The target was tRNA (pseudouridine(54)-N(1))-methyltransferase from the DPANN group, or possibly one domain of it.

Target sequence: MRTFILFSRATTDANFDIDNLYETGRLDLVARCCLNVLWISEHIRDNTQFIVSLNGGPKPPVAIRFDGSKLGDIFPSEKGIAFVIKKALKAVRDESWISCHQGVSVSRKSFQELIKEASNIYVLDSKGENISKLNIKDGTFVLGDQVGINAKELAFALRKGKKLSLGPKNYLASFAVAVVNWVLDQK

Starting minibinder sequence: SLRDLSPEQLDEVTDRLLEQLREALRQGDPEGFQEALGRLQEIYEAHSGTEYYQRGLREFTEVIIAIR

Modelled complex:
Amino acid sequence: MRTFILFSRATTDANFDIDNLYETGRLDLVARCCLNVLWISEHIRDNTQFIVSLNGGPKPPVAIRFDGSKLGDIFPSEKGIAFVIKKALKAVRDESWISCHQGVSVSRKSFQELIKEASNIYVLDSKGENISKLNIKDGTFVLGDQVGINAKELAFALRKGKKLSLGPKNYLASFAVAVVNWVLDQK
Amino acid sequence: SLRDLSPEQLDEVTDRLLEQLREALRQGDPEGFQEALGRLQEIYEAHSGTEYYQRGLREFTEVIIAIR
Repeated sequence: MRTFILFSRATTDANFDIDNLYETGRLDLVARCCLNVLWISEHIRDNTQFIVSLNGGPKPPVAIRFDGSKLGDIFPSEKGIAFVIKKALKAVRDESWISCHQGVSVSRKSFQELIKEASNIYVLDSKGENISKLNIKDGTFVLGDQVGINAKELAFALRKGKKLSLGPKNYLASFAVAVVNWVLDQK
Repeated sequence: SLRDLSPEQLDEVTDRLLEQLREALRQGDPEGFQEALGRLQEIYEAHSGTEYYQRGLREFTEVIIAIR
């Protein structure tokens, strides 16, 4: 089982402009990460899930979980993912997971609550141990958006996991998840 | 400088790098994959916030989801 958790500063307002995802606190980045995590060669990875922690206003936090083993009825594009995010933001109520689309659930769980519930945690960081020197087959891969994970949340994640490097520099988020999948697929 | 490339020059360079990525994925070439990806990231970061940047990242995603 591969789990990806993205810390994001994107909006929690369901009324975001689907035609301008760059200006939503980067829902374009969130959508590309979702796509690069879950789709390969026009198939959905049935052993993989993507979780985004949305921390932008007006009502943070919101967590959205895309479960590859159950996912369906999504056109694989930035707008296709964004439409489902909009449905999730309209449906969220409390810290319980609520189904909002086939294979998609939403809750008000915080990033720290997501980390507490996860196991085998790797925080992507160029200063960590290089993934090529480890025999990793599954796990929870944690990454930040274009700004990175803030210090408090990063410290919490590192109490539960360890740093994992993909190389000497940090990749863009959507590139980073593709590299993790690529390396794990070579087993 | 990467900021000084014309739109046509940017397209030519990024198209070549995307093809290198496709080939590295097909052949299982980790060095080729990481080299091309590193070069794409440098180009896209030099144009951060533009429509070129957004289109380029979308094109990379399309390579990943459609690779055969």

All structures and binding outcomes here came from computed predictions of the interface, not from measurements.

The first variant changed leucine 37 to isoleucine, in the binder's second helix, and was predicted to bind better than the starting design. Leucine had rested against the target's Tyr171 and Phe175, whereas isoleucine kept only Phe175. Its side chain branches closer to the backbone and may have fitted the space more comfortably, though the contacts alone did not explain the gain. This variant became the baseline.

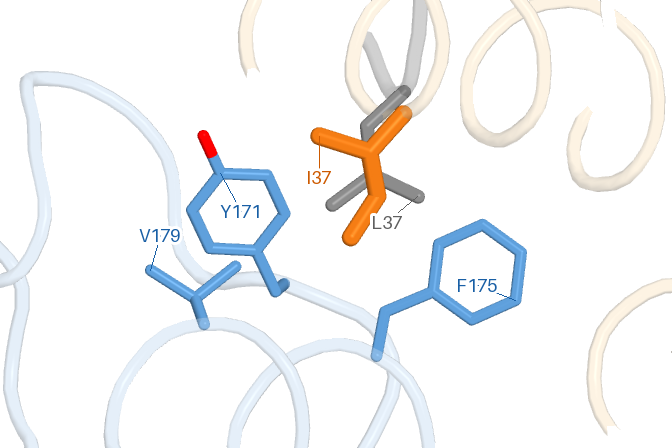
Leucine 37 to isoleucine, with the old side chain in gray, the new one in orange, and the target's Tyr171, Phe175 and Val179 in blue. Here and below, any dashes link polar atoms that lie close in one sampled model; the discussion ignores those that don't recur across predictions.

In the third helix, isoleucine 64 to phenylalanine was predicted to stabilize the complex. Isoleucine had touched the target's Asn36 and Ala178. Phenylalanine kept Ala178, exchanged Asn36 for Ile40, and formed a backbone-to-backbone hydrogen bond with the target's Ser41. The larger ring probably helped by reaching a hydrophobic partner and settling the helix against that target loop. The mutation joined Ile37 in the baseline.

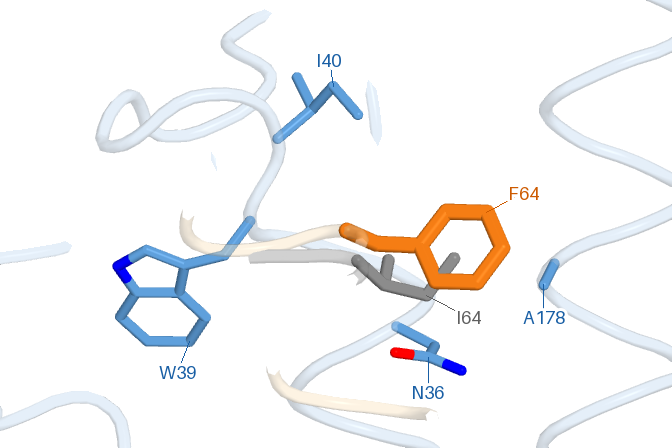
Isoleucine 64 to phenylalanine, beside the target's Asn36, Trp39, Ile40 and Ala178.

Changing leucine 57 to aspartate, also in the third helix, greatly reduced predicted binding. Like leucine, aspartate lay against the target's Arg32 and Phe175, and it added a salt bridge to Arg32 and a hydrogen bond to Ser174. However, burying a charge beside an aromatic ring means stripping away its water, a cost the new bonds may not have repaid. The binder's Gln41 also lost its hydrogen bond to the backbone of target Asn170. Leucine stayed.

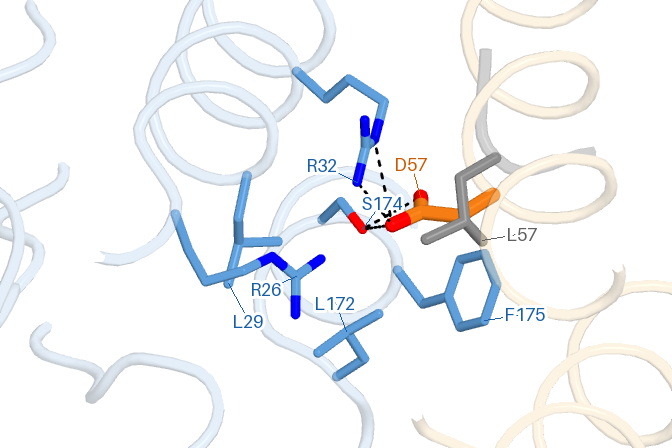
Leucine 57 to aspartate, among target residues including Arg32, Leu172, Ser174 and Phe175.

Glutamate 42 to aspartate, in the second helix, left predicted binding essentially unchanged. Glutamate had only grazed the target's Lys169, while the shorter aspartate formed a salt bridge with it. Charge pairs that compete with water often yield little net benefit, which may have been the case here. The mutation was not kept.

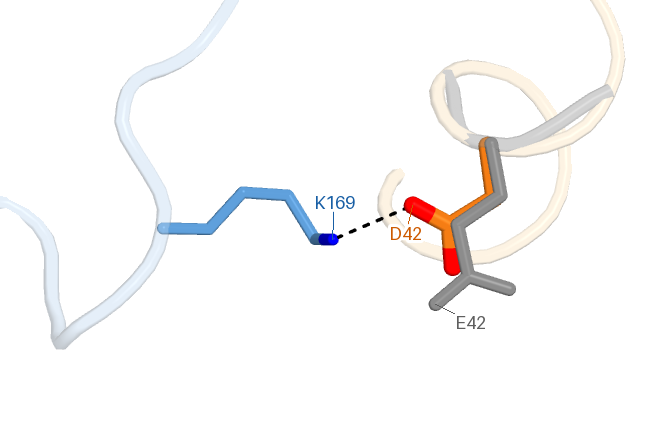
Glutamate 42 to aspartate, next to the target's Lys169.

One position earlier, glutamine 41 to threonine gave a poorer predicted binder. Glutamine had hydrogen-bonded to the target backbone at Asn170 and Leu172 while lying against Tyr171, Leu172 and Phe175. Threonine retained only the contact with Tyr171. Although also polar, it was apparently too short to reach the backbone of that loop, and the baseline kept glutamine.

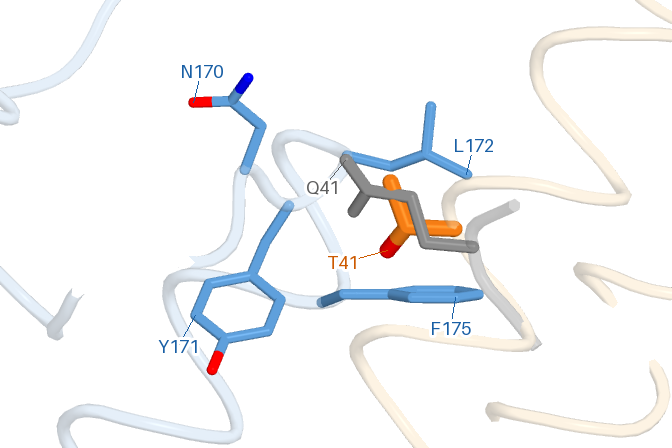
Glutamine 41 to threonine, with the target's Asn170, Tyr171, Leu172 and Phe175.

At the binder's C-terminus, arginine 68 to glutamine was predicted to destabilize the complex. Arginine had made no consistent contact with the target, and glutamine gained a backbone hydrogen bond to target Ser41. Meanwhile, the binder's Phe64 lost its own bond to Ser41 and its contact with Ile40, and binder Ile65 lost touch with target Pro76. The tail seemed to have gained its bond at the expense of a better arrangement nearby. Arginine was retained.

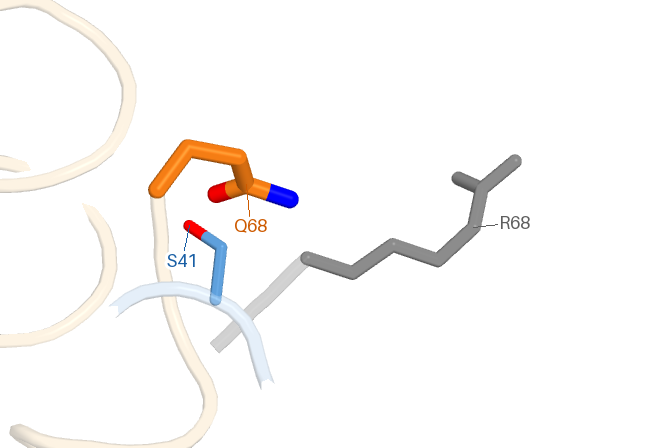
Arginine 68 to glutamine near the target's Ser41, with the old binder overlaid on the new pose.

Back in the third helix, the variant with leucine 57 to phenylalanine was predicted to bind much worse. The ring preserved leucine's contacts with the target's Arg32 and Phe175 and also reached Leu172, while the neighboring binder residue Arg58 lost contact with target Glu78. Being hydrophobic was evidently not enough, and a broad, rigid ring may have crowded the site. The baseline kept leucine.

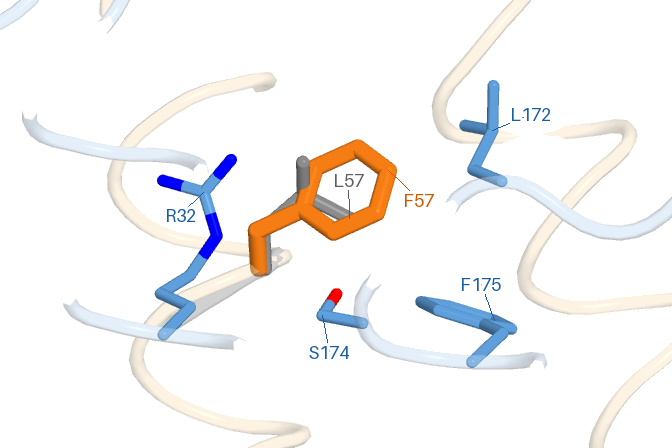
Leucine 57 to phenylalanine, with the target's Arg32, Leu172, Ser174 and Phe175.

Isoleucine 37 to tryptophan, in the second helix, sharply reduced predicted binding. Tryptophan touched the target's Tyr171 and Phe175, as isoleucine had, and extended to Val179. Both leucine and tryptophan thus reached more of the target than isoleucine first did, yet fared worse, which suggested that a compact fit mattered more here than reach. Ile37 remained.

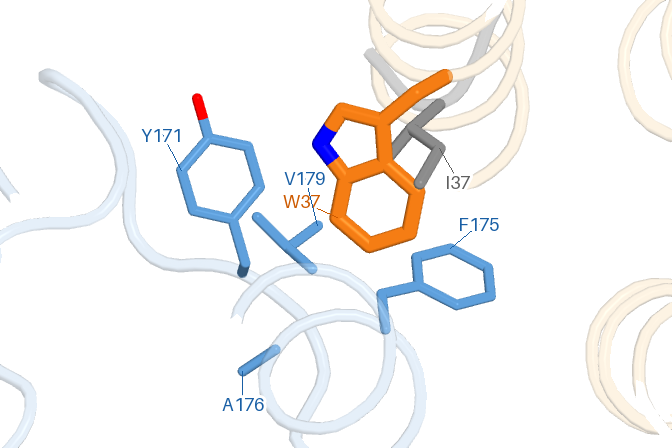
Isoleucine 37 to tryptophan, beside the target's Tyr171, Phe175, Ala176 and Val179.

Next along that helix, glycine 38 to aspartate made little difference to predicted binding. Glycine had no lasting partner on the target, whereas aspartate hydrogen-bonded to Tyr171. The binder's Ile37 lost its contact with target Phe175 at the same time, so gain and loss may have canceled. The mutation was set aside.

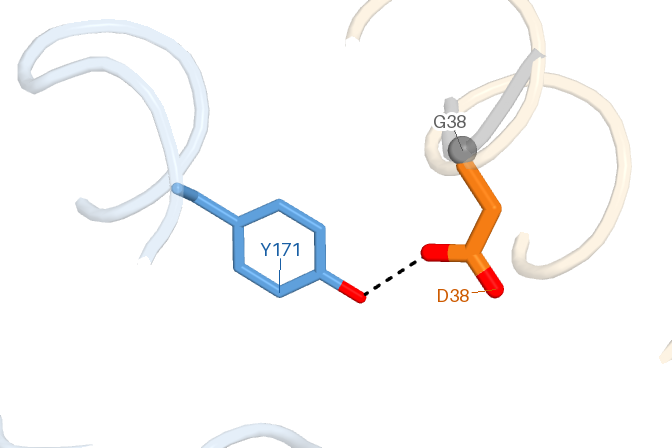
Glycine 38 to aspartate, next to the target's Tyr171.

With glutamine 54 to isoleucine, in the third helix, the design was predicted to bind about as well as the baseline. Both side chains leaned on the target's Tyr22, suggesting that this ring accepted a polar or a hydrophobic neighbor equally well. Glutamine stayed in place.

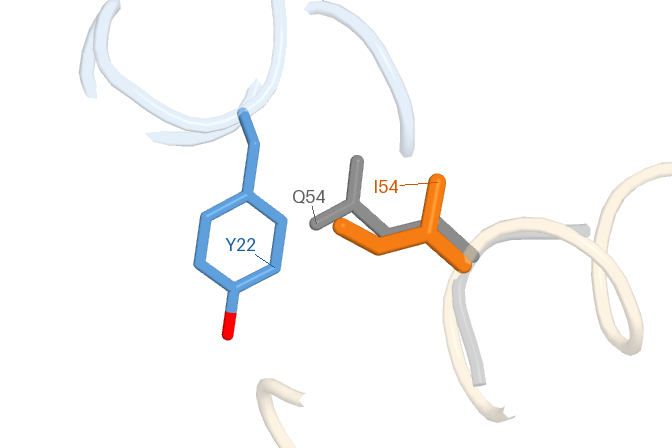
Glutamine 54 to isoleucine, beside the target's Tyr22.

In the first helix, leucine 25 to histidine left predicted binding about the same. A hydrogen bond to the target's Trp182 replaced leucine's nonpolar contact with it. Nearby contacts shifted too, with target Val179 meeting the binder's Gln34 in place of Phe33. The exchange appeared roughly even, and it was not carried forward.

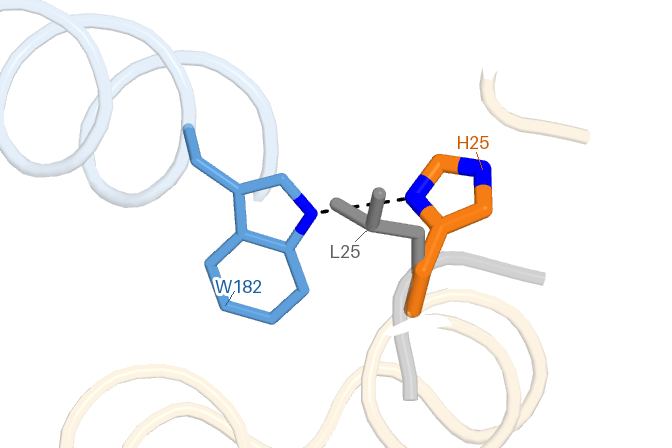
Leucine 25 to histidine, next to the target's Trp182.

Leucine 57 to methionine was predicted neither to stabilize nor to destabilize the complex appreciably. Methionine kept the target's Arg32 and Phe175 and added Leu172, the same partners that phenylalanine had, so the contacts could not explain their different outcomes. Taken together, the variants at this third-helix position pointed to a need for a nonpolar side chain slimmer or more flexible than an aromatic ring. Leucine remained in the baseline.

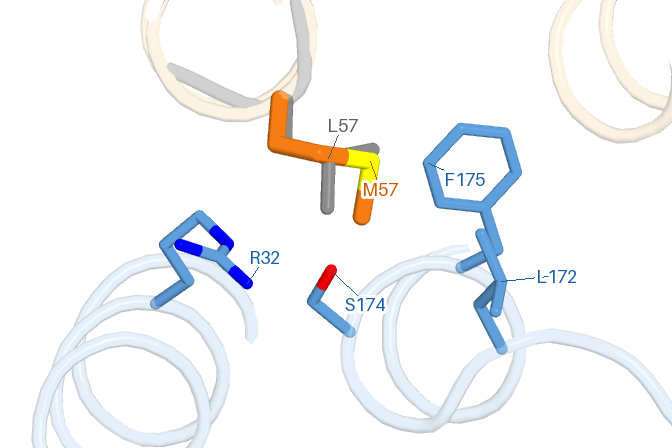
Leucine 57 to methionine, with the target's Arg32, Leu172, Ser174 and Phe175.

A helical turn further on, threonine 61 to alanine produced a comparable predicted binder. Threonine had sat against the target's Leu35 and Asn36, while alanine only brushed Asn36. Either those contacts contributed little, or a new hydrogen bond from binder Tyr53 to target Arg26 made up for them. The baseline did not change.

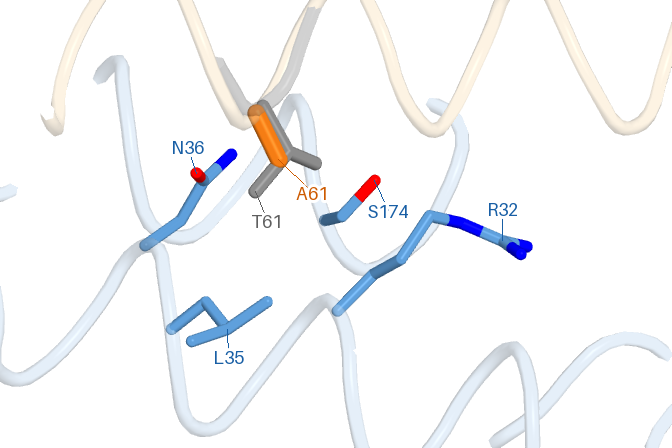
Threonine 61 to alanine, among the target's Arg32, Leu35, Asn36 and Ser174.

Earlier in the third helix, tyrosine 53 to isoleucine was predicted to destabilize the complex strongly. Tyrosine had made only glancing contact with the target's Tyr22, Arg26 and Leu172, and isoleucine made none that persisted. That small direct loss hardly explained the outcome. Farther away, though, binder Ile37 lost target Tyr171 and binder Phe64 lost target Ile40, so the tyrosine may have helped position the helices. It was retained.

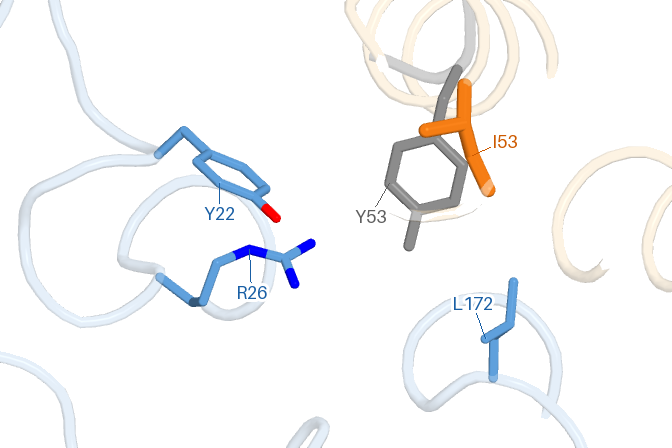
Tyrosine 53 to isoleucine, with the target's Tyr22, Arg26 and Leu172.

Leucine 40 to valine, in the second helix, made a much poorer predicted binder. Both residues touched the target's Phe175, but contacts shifted elsewhere, and the losses included binder Pro30 against target Trp182 and binder Phe60 against target Ala178. Valine is shorter and less favorable in a helix, and it may have disturbed the packing that supported the binding face. Leucine stayed.

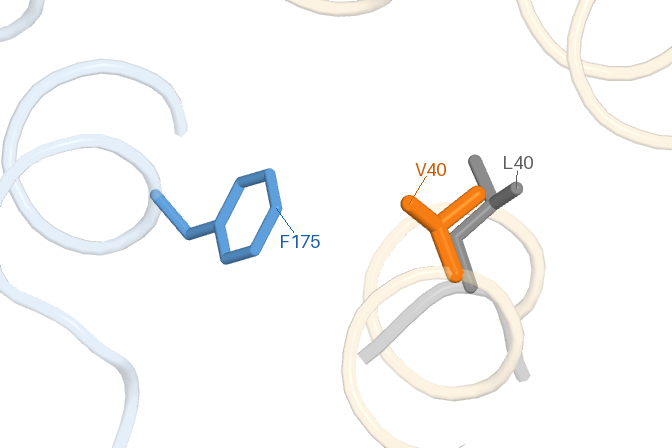
Leucine 40 to valine, beside the target's Phe175.

Predicted binding was practically unchanged by glutamate 45 to methionine, later in the same helix. Methionine settled against the target's Leu172, which glutamate had scarcely reached, while binder Arg58 lost contact with target Glu78. The hydrogen bond from binder Gln34 to target Tyr171 also disappeared, as it had in both neutral and poorer variants, so it was probably not decisive by itself. The mutation was not adopted.

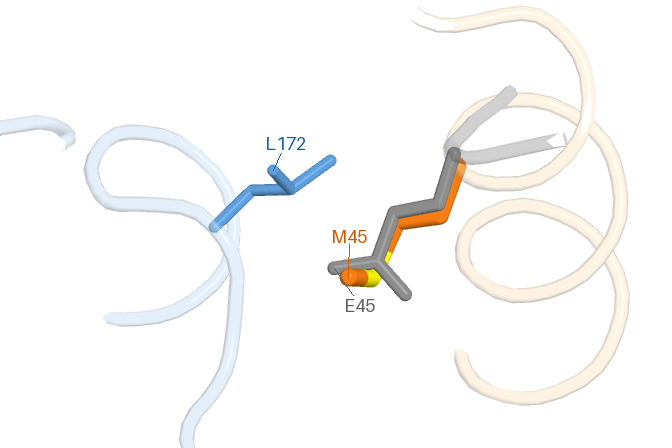
Glutamate 45 to methionine, next to the target's Leu172.

The best design overall combined leucine 37 to isoleucine with isoleucine 64 to phenylalanine. It was predicted to bind far better than the starting design, and its interface was modelled with confidence.

Final sequence: SLRDLSPEQLDEVTDRLLEQLREALRQGDPEGFQEAIGRLQEIYEAHSGTEYYQRGLREFTEVFIAIR

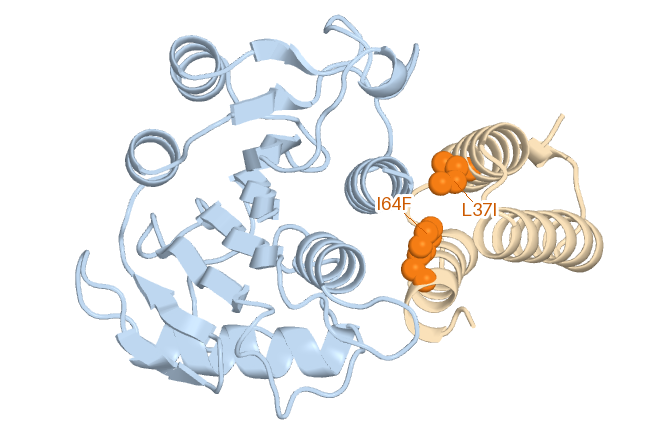
The whole final complex, with the target in pale blue, the binder in pale orange, and the mutated side chains Ile37 and Phe64 as orange spheres.

For this target, the predictions favored a well-fitted hydrophobic face around its Phe175, supplied by the binder's Ile37, Leu40, Tyr44, Leu57 and Phe60. Among the residues tried, that meant compact isoleucine at 37, leucine at 40, and leucine or methionine at 57. They also favored a long polar glutamine at binder position 41 to reach the target backbone at Asn170 and Leu172, tyrosine at 53 despite its light contacts, and phenylalanine at 64 against target Ile40 and Ala178, with nearby backbone hydrogen bonds to target Ser41 and Glu42.

Binder positions 25, 38, 42, 45, 54 and 61 tolerated the substitutions tested, without a clear predicted gain. The changes to avoid, by these predictions, were a negative charge or an aromatic ring at 57, a bulky ring at 37, shorter branched side chains at 40, 41 or 53, and tail mutations that unsettle Phe64. Overall, they favored side chains of the right size and shape, and an extra salt bridge or hydrogen bond was not enough by itself to improve predicted binding.